# A minibinder on the helical face of an acyl-CoA dehydrogenase

The surface covered by the binder was a helical face of an acyl-CoA dehydrogenase from a Poribacteria bacterium. It offered a band of aliphatic and aromatic side chains, bordered by polar and charged ones. The 82-residue minibinder met it mainly through its third and fourth helices.

Target sequence: MKRAREKVQKKGEKYIDYWIGRLEFGIGYLEMIFAVRQASIAETNGKPAEANYHAKIALEFACWALASYANVAQDRSDLGSIAVLNEYVHRPLKAKISEMNQ

Starting binder sequence: DDDDDDDDAELRRRLEIIAELVSKDSPDAIEEAAQILFDIIKKSKDPDDVGWHILRFFANTDAFELLIILLFALADYLQRQQ

Predicted structure:
Amino acid sequence: MKRAREKVQKKGEKYIDYWIGRLEFGIGYLEMIFAVRQASIAETNGKPAEANYHAKIALEFACWALASYANVAQDRSDLGSIAVLNEYVHRPLKAKISEMNQ
Amino acid sequence: DDDDDDDDAELRRRLEIIAELVSKDSPDAIEEAAQILFDIIKKSKDPDDVGWHILRFFANTDAFELLIILLFALADYLQRQQ
């Protein structure tokens, strides 16, 4: 009884950790999107230093979201999603920041 | 060939098509949107600049969650191409 109960609690803890990791990804993604919006507004208003500041924040949250997802990745589909997020979110943000710094 | 404004307008038009397809909540439409996105980036002369315009487009919409749906669909599409 006691050993079976402990195994169920440990399995439940892993399930909760997996859920938390996916929630952290969602939060990081939303914060990244909000920062991209702020960078876009700053660009439209002709404020390149402000746009650069917000783009750097977006990159930080993109990195955090990627790390959160990678921490709980379980299969090849998850690895493919990490690769797409790196290629189509992280790299364009990094390149844009480099462009802004010139 | 320096018609950047025409290229931006065409990109925006294609992204509007993609957003419409993703919003239909149909697996076939979402996969079609992913294929169009992949084609845009693959044929681009500057894929990182196009990537920035894609992020900016979805970040300025009420449906910014469509981008994450699209990116996961793209990951699925690319996996099947391998």

All structures and outcomes described here were computed from models of the interface, and none was measured. Each mutant was built on the best design so far, the incumbent, and compared with it. Mutations always refer to binder residues.

## Ala75→Ile

Ala75, in the fourth helix, rested against target Val84. Its replacement by isoleucine was computed to be strongly unfavorable, and the mutant could not be placed reliably on the target. The helices probably approached too closely here to admit a larger, β-branched side chain.

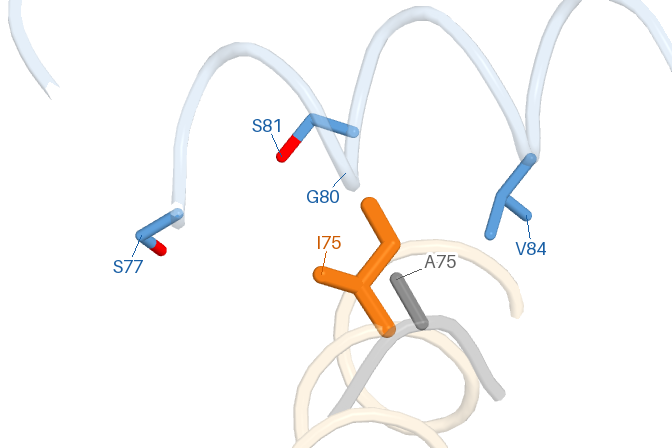
Ala75→Ile, with the old side chain in gray, the new one in orange, and target Ser77, Gly80, Ser81 and Val84 in blue. Here and below, any dashes link polar atoms that lie close in one sampled model; the text counts only contacts that most of the models share.

## Asp48→Trp + Gly51→Glu

In the third helix, Asp48 lay against target Ala95, while Gly51 grazed target Pro92. The double mutation was computed to be highly unfavorable. No dependable model of the complex emerged. Both changes added bulk, so crowding was a plausible cause, but neither was tested alone.

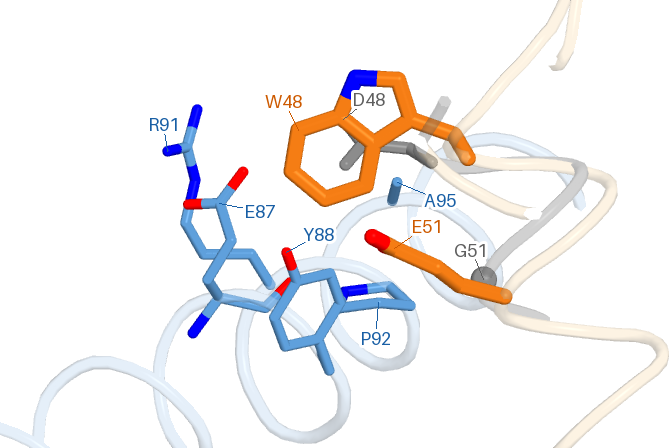
Asp48→Trp + Gly51→Glu, shown with target Glu87, Tyr88, Arg91, Pro92 and Ala95.

## Leu71→Val + Leu78→Asn

These fourth-helix leucines both faced target Val84, Leu71 making firm contact and Leu78 only a glancing one. Computation judged the pair very unfavorable and left the binder's position uncertain. Shortening one side chain and making the other polar may have uncovered the valine, and both replacements also suit a helix less well than leucine does.

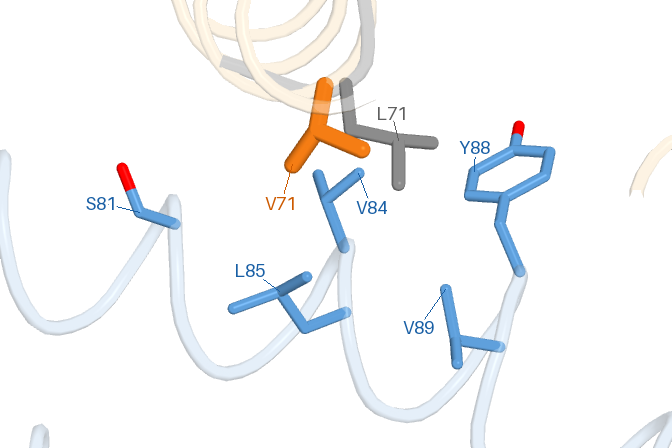
Leu71→Val amid target Ser81, Val84, Leu85, Tyr88 and Val89.

## Leu74→Gln + Leu78→Ala

On the same helix, Leu74 leaned on target Tyr88, a turn from where Leu78 brushed target Val84. This combination was computed to be unfavorable.

Gln74 kept contact with the tyrosine and hydrogen-bonded to it, whereas Ala78 had no lasting partner. Binder Phe72 gained contact with target Val84, but binder Leu71 lost it, and the backbone hydrogen bonds from binder Thr61 to target Arg37 and from binder Ile68 to target Tyr29 disappeared. The new polar bond apparently did not repay these losses.

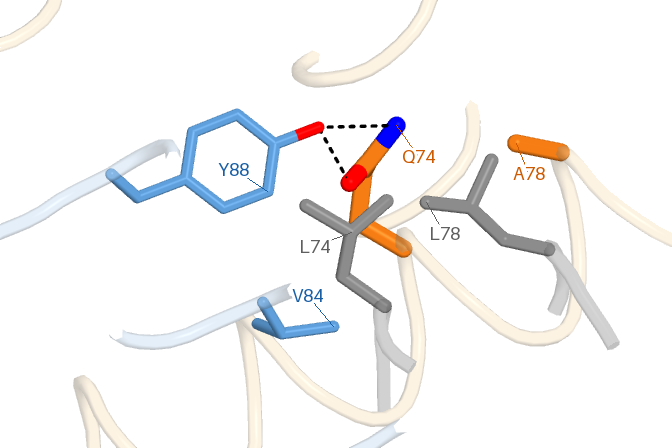
Leu74→Gln + Leu78→Ala opposite target Val84 and Tyr88.

## Asp76→Tyr

Asp76, in the fourth helix, just reached target Ser77. The computed effect of tyrosine here was unfavorable. The ring found no consistent partner on the target, and the contacts offered little explanation for the decline.

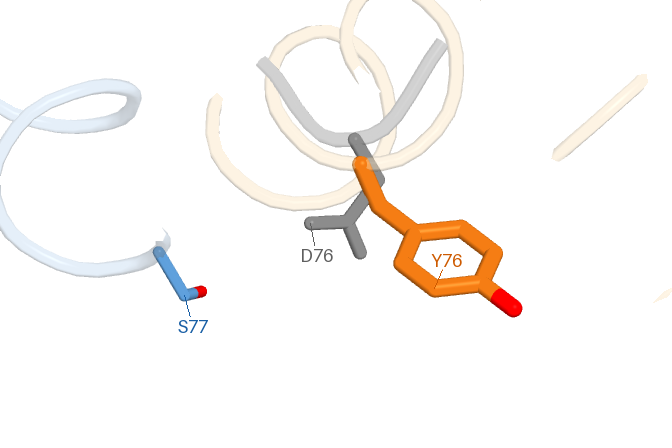
Asp76→Tyr near target Ser77.

## Glu20→Ser

Glu20 sat in the first helix and made no sustained contact with the target. Changing it to serine was computed to be essentially neutral, and the starting design remained the incumbent. Serine was equally uninvolved, as expected for a position outside the interface.

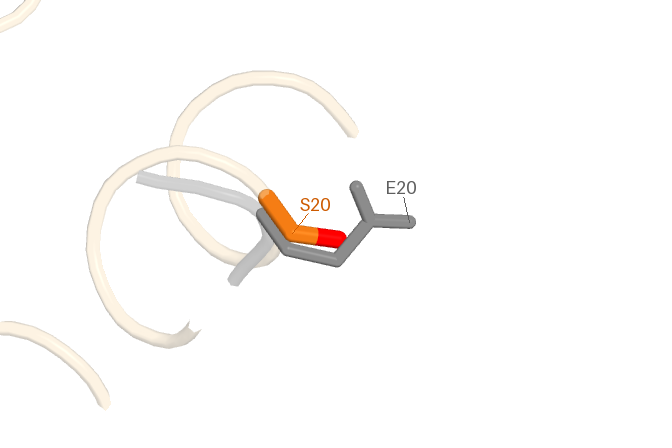
Glu20→Ser, with no target residue close enough to be drawn.

## Pro47→Val + Ile68→Leu

Pro47, in the third helix, had no regular target partner. Ile68, in the fourth, nestled against target Phe25 and Tyr29 and made a backbone hydrogen bond to the latter. Together the mutations were computed to be favorable, and both were carried forward in a new incumbent.

Val47 now touched target Tyr88, while Leu68 preserved the interactions of isoleucine. Added nonpolar cover for the tyrosine was a likely contributor, although leucine might also have fitted its aromatic neighbors better. The double mutant could not separate these effects.

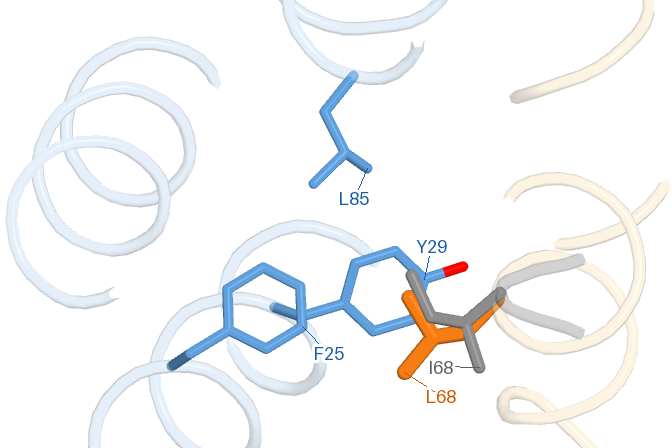
Ile68→Leu beside target Phe25, Tyr29 and Leu85.

## Leu67→Lys

Leu67, in the fourth helix, made only light contact with target Tyr29 and Ile33. Lysine in its place was computed to be severely unfavorable, yielding no trustworthy arrangement of the two proteins. A charge may have been costly beside this hydrophobic patch, or the leucine may have supported the binder's own fold.

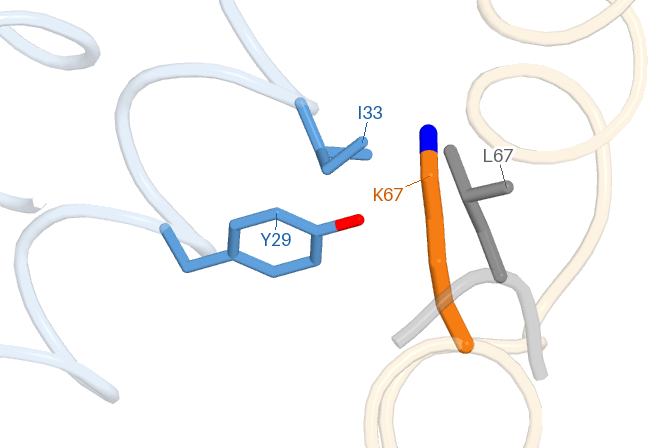
Leu67→Lys next to target Tyr29 and Ile33.

## Ala59→Tyr

Ala59, in the third helix, was tucked against target Val36 and Arg37. The calculation found tyrosine strongly unfavorable and did not settle on a bound orientation. As at binder position 75, the small alanine probably allowed a close approach that a large side chain obstructed.

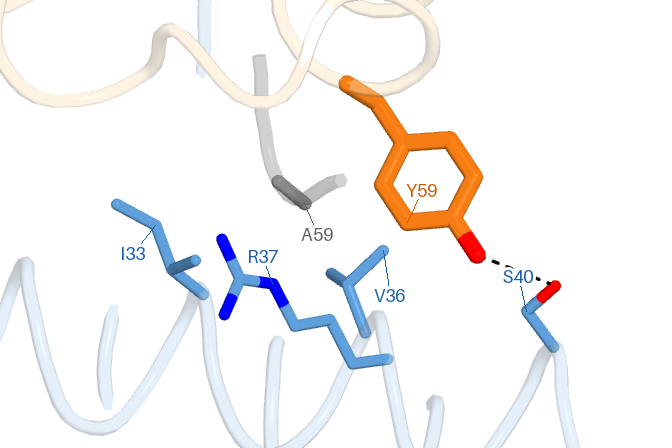
Ala59→Tyr with target Ile33, Val36, Arg37 and Ser40.

## Val47→Ser + Gln79→Glu

Val47 contacted target Tyr88, and Gln79, near the end of the fourth helix, skimmed target Arg76. Mutating both was computed to be unfavorable by a wide margin.

The binder shifted on the surface. Ser47 made no stable contact, and Glu79 lay loosely near target Tyr15, Tyr18 and Trp19. New interactions formed, including a hydrogen bond from binder Trp52 to target Glu43. However, Trp52 left target Leu93, binder Ala59 no longer lay against target Arg37, and binder Arg56 lost its salt bridge to target Glu43. Removing the valine's nonpolar contact may have encouraged the shift, though this mutant alone could not assign the cause.

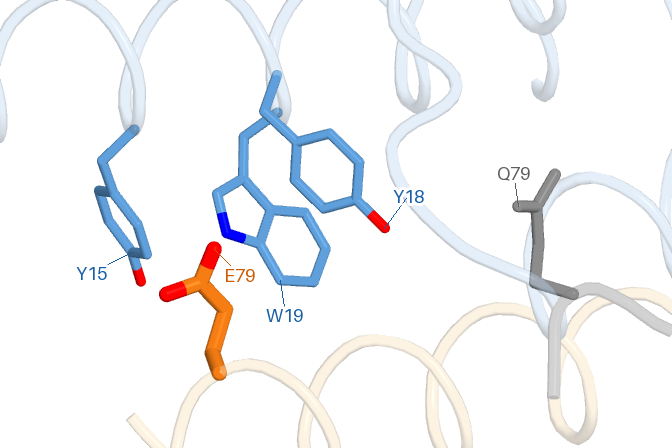
Gln79→Glu near target Tyr15, Tyr18 and Trp19, with the old binder superimposed on the new pose.

## Asn60→Leu

Asn60, late in the third helix, hydrogen-bonded to target Ser40. Leucine was computed to be favorable, and it joined Val47 and Leu68 in the incumbent.

Leu60 pressed against the serine and made a backbone hydrogen bond to target Arg37. Nearby, binder Arg56 gained a hydrogen bond to target Thr44, and binder Ala59 reached target Ile33. An interfacial hydrogen bond must compete with water, so snug contact from a good helix former may have been worth more than the bond it replaced.

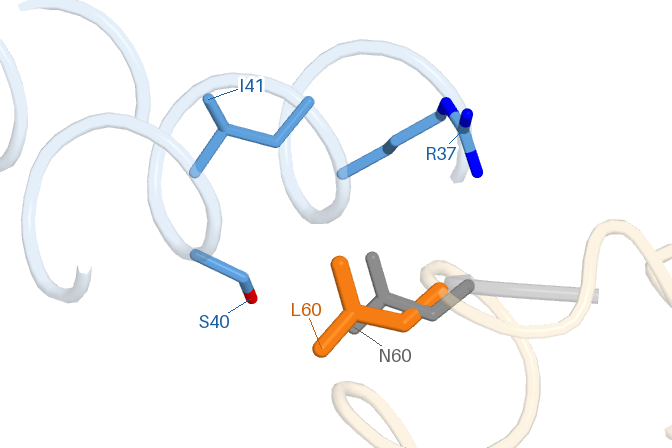
Asn60→Leu facing target Arg37, Ser40 and Ile41.

## Leu74→Tyr

Leu74 still lay against target Tyr88. Exchanging it for tyrosine had a large unfavorable effect in the computation. Tyr74 touched both Val84 and Tyr88 of the target, but the salt bridge between binder Arg56 and target Glu43 was lost. The larger ring may have changed how the binder sat, gaining local contact at a cost elsewhere.

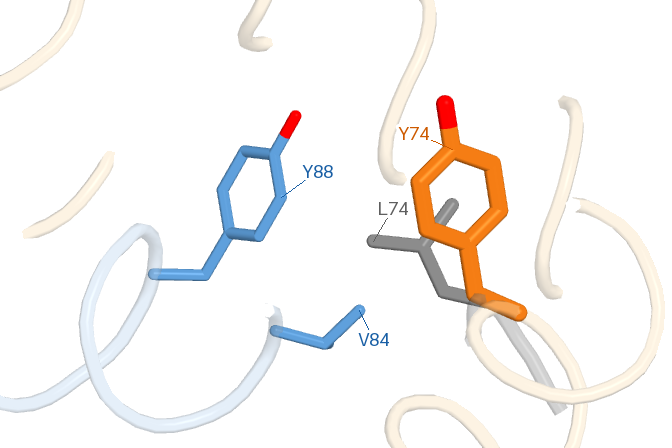
Leu74→Tyr alongside target Val84 and Tyr88.

## Leu60→Gln

Leu60 rested on target Ser40 and had a backbone hydrogen bond to target Arg37. Glutamine was computed to be unfavorable. It traded those interactions for a hydrogen bond to the serine, resembling the original asparagine and supporting the inference that nonpolar contact served better here than an amide.

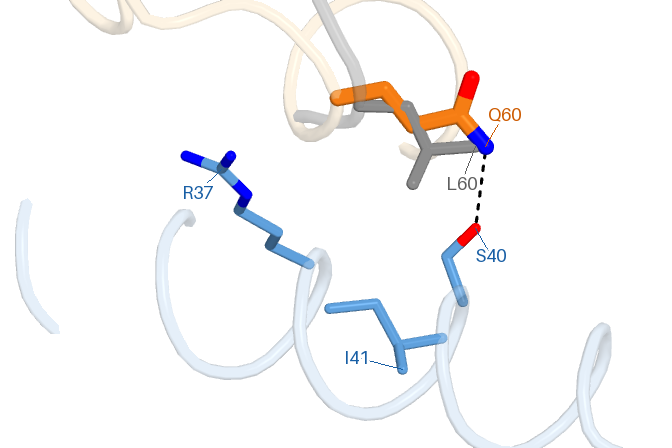
Leu60→Gln with target Arg37, Ser40 and Ile41.

## Gln79→Glu

In this incumbent, Gln79 hydrogen-bonded to the backbone of target Arg76. Glutamate made no appreciable computed difference and was not retained. Glu79 only brushed target Arg76 and Ser77, so the hydrogen bond seemed dispensable. This result cast suspicion on Val47→Ser in the earlier double mutant, although the background had since acquired Leu60.

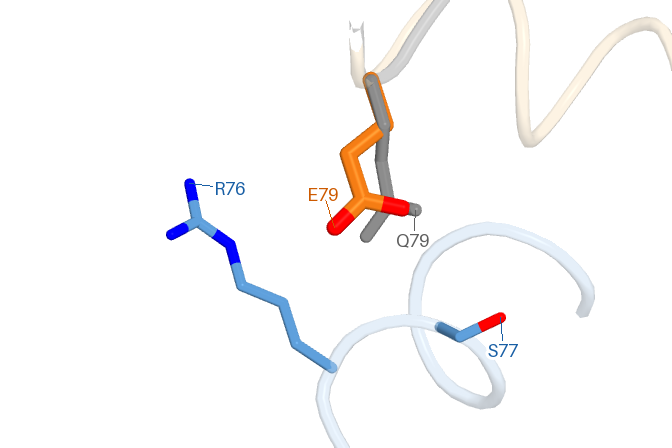
Gln79→Glu beside target Arg76 and Ser77.

## Leu60→Ser + Leu68→Lys

Leu60 met target Ser40 and Arg37, while Leu68 lay against target Phe25 and Tyr29. Replacing both was computed to be highly unfavorable, and no credible bound arrangement was found. Placing a charge against the aromatic patch was a plausible cause, as was removing the nonpolar contact at position 60. Their shares remained unknown.

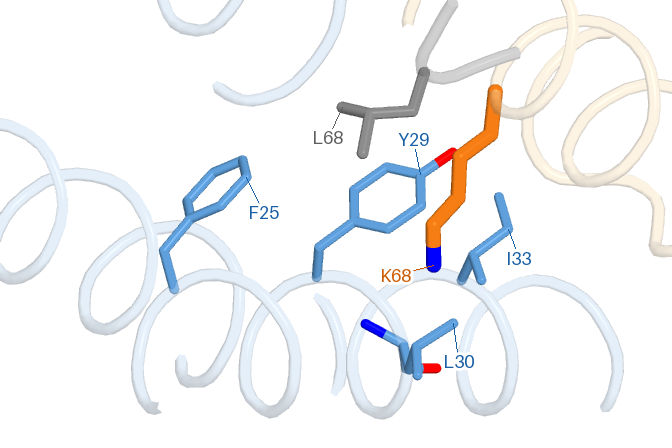
Leu68→Lys with target Phe25, Tyr29, Leu30 and Ile33, the mutant being superimposed on the earlier design's pose.

## Phe64→Glu

Phe64, early in the fourth helix, contacted target Leu30, Ile33 and Phe34 and made a backbone hydrogen bond to target Tyr29. The change to glutamate was computed to be favorable, and this mutant became the incumbent.

Glu64 kept these interactions except the one with Phe34. Elsewhere, binder Asp48 gained contact with target Pro92, and binder Ala59 parted from target Ile33. These changes did not clearly explain the gain. Possibly the methylene groups of glutamate supplied enough nonpolar contact while its carboxylate stayed solvated in the vicinity of target Arg37.

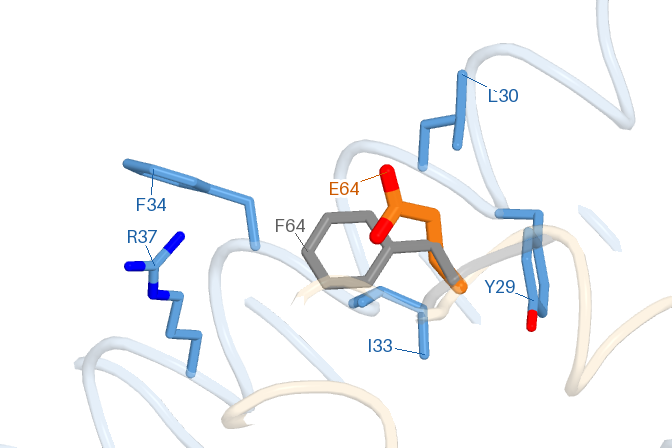
Phe64→Glu among target Tyr29, Leu30, Ile33, Phe34 and Arg37.

## Leu60→Gln in the Glu64 background

With Glu64 in the binder, Leu60 still touched target Ser40 but lacked its backbone hydrogen bond to target Arg37. Glutamine was again computed to be unfavorable. It hydrogen-bonded to the serine, while binder Arg56 lost its bond to target Thr44. Leucine's advantage therefore seemed not to depend on the backbone bond.

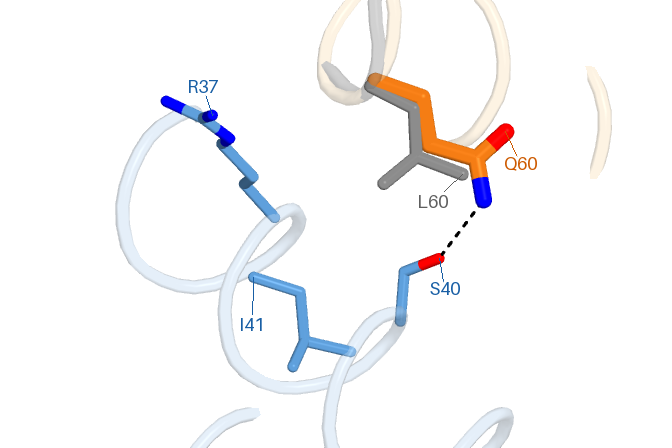
Leu60→Gln in the Glu64 background, shown with target Arg37, Ser40 and Ile41.

## Pro47→Val + Asn60→Leu + Phe64→Glu + Ile68→Leu

The best design overall carried these four mutations. Together they were computed to be strongly favorable relative to the start, and the interface was predicted with confidence.

Final binder sequence: DDDDDDDDAELRRRLEIIAELVSKDSPDAIEEAAQILFDIIKKSKDVDDVGWHILRFFALTDAEELLLILLFALADYLQRQQ

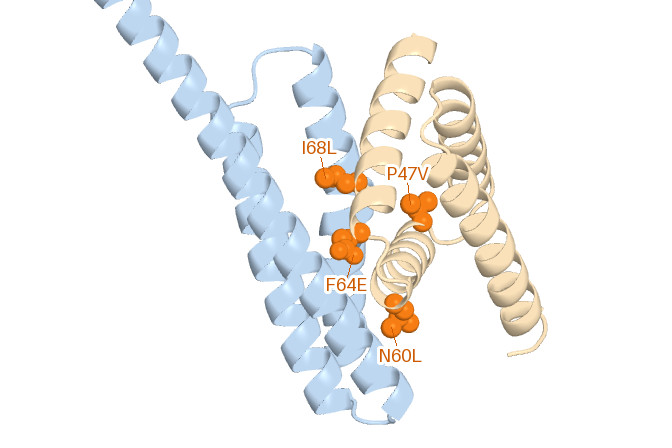
The whole final complex, with the target in pale blue, the binder in pale orange and the side chains that differ from the start as orange spheres.

## What the predictions favored on this surface

The predictions favored a largely nonpolar interface carried by two binder helices. On the third, Trp52 covered target Val36, Leu93 and Lys96, and Leu55 met target Val89 and Leu93, although neither was mutated. On the fourth, Leu68 and Phe72 shared target Phe25, and Leu71 lay against target Val84. Binder Ile41, Val47 and Leu74 gathered around target Tyr88. Medium-sized aliphatic side chains were preferred at binder positions 60 and 74, and probably at 47, 68 and 71, while positions 59 and 75 did best with the small alanine.

Charged residues complemented this core in the final model. Binder Asp48, Arg56 and Asp62 formed salt bridges with target Arg91, Glu43 and Arg37, respectively, and glutamate was preferred to phenylalanine at binder position 64. Binder positions 20 and 79 tolerated the single changes tried.

The predictions argued against bulk at binder positions 59 and 75, tyrosine at 74 or 76, lysine at 67 and possibly 68, and an amide at 60. An added hydrogen bond or contact was no assurance of better predicted binding, particularly when established interactions elsewhere gave way.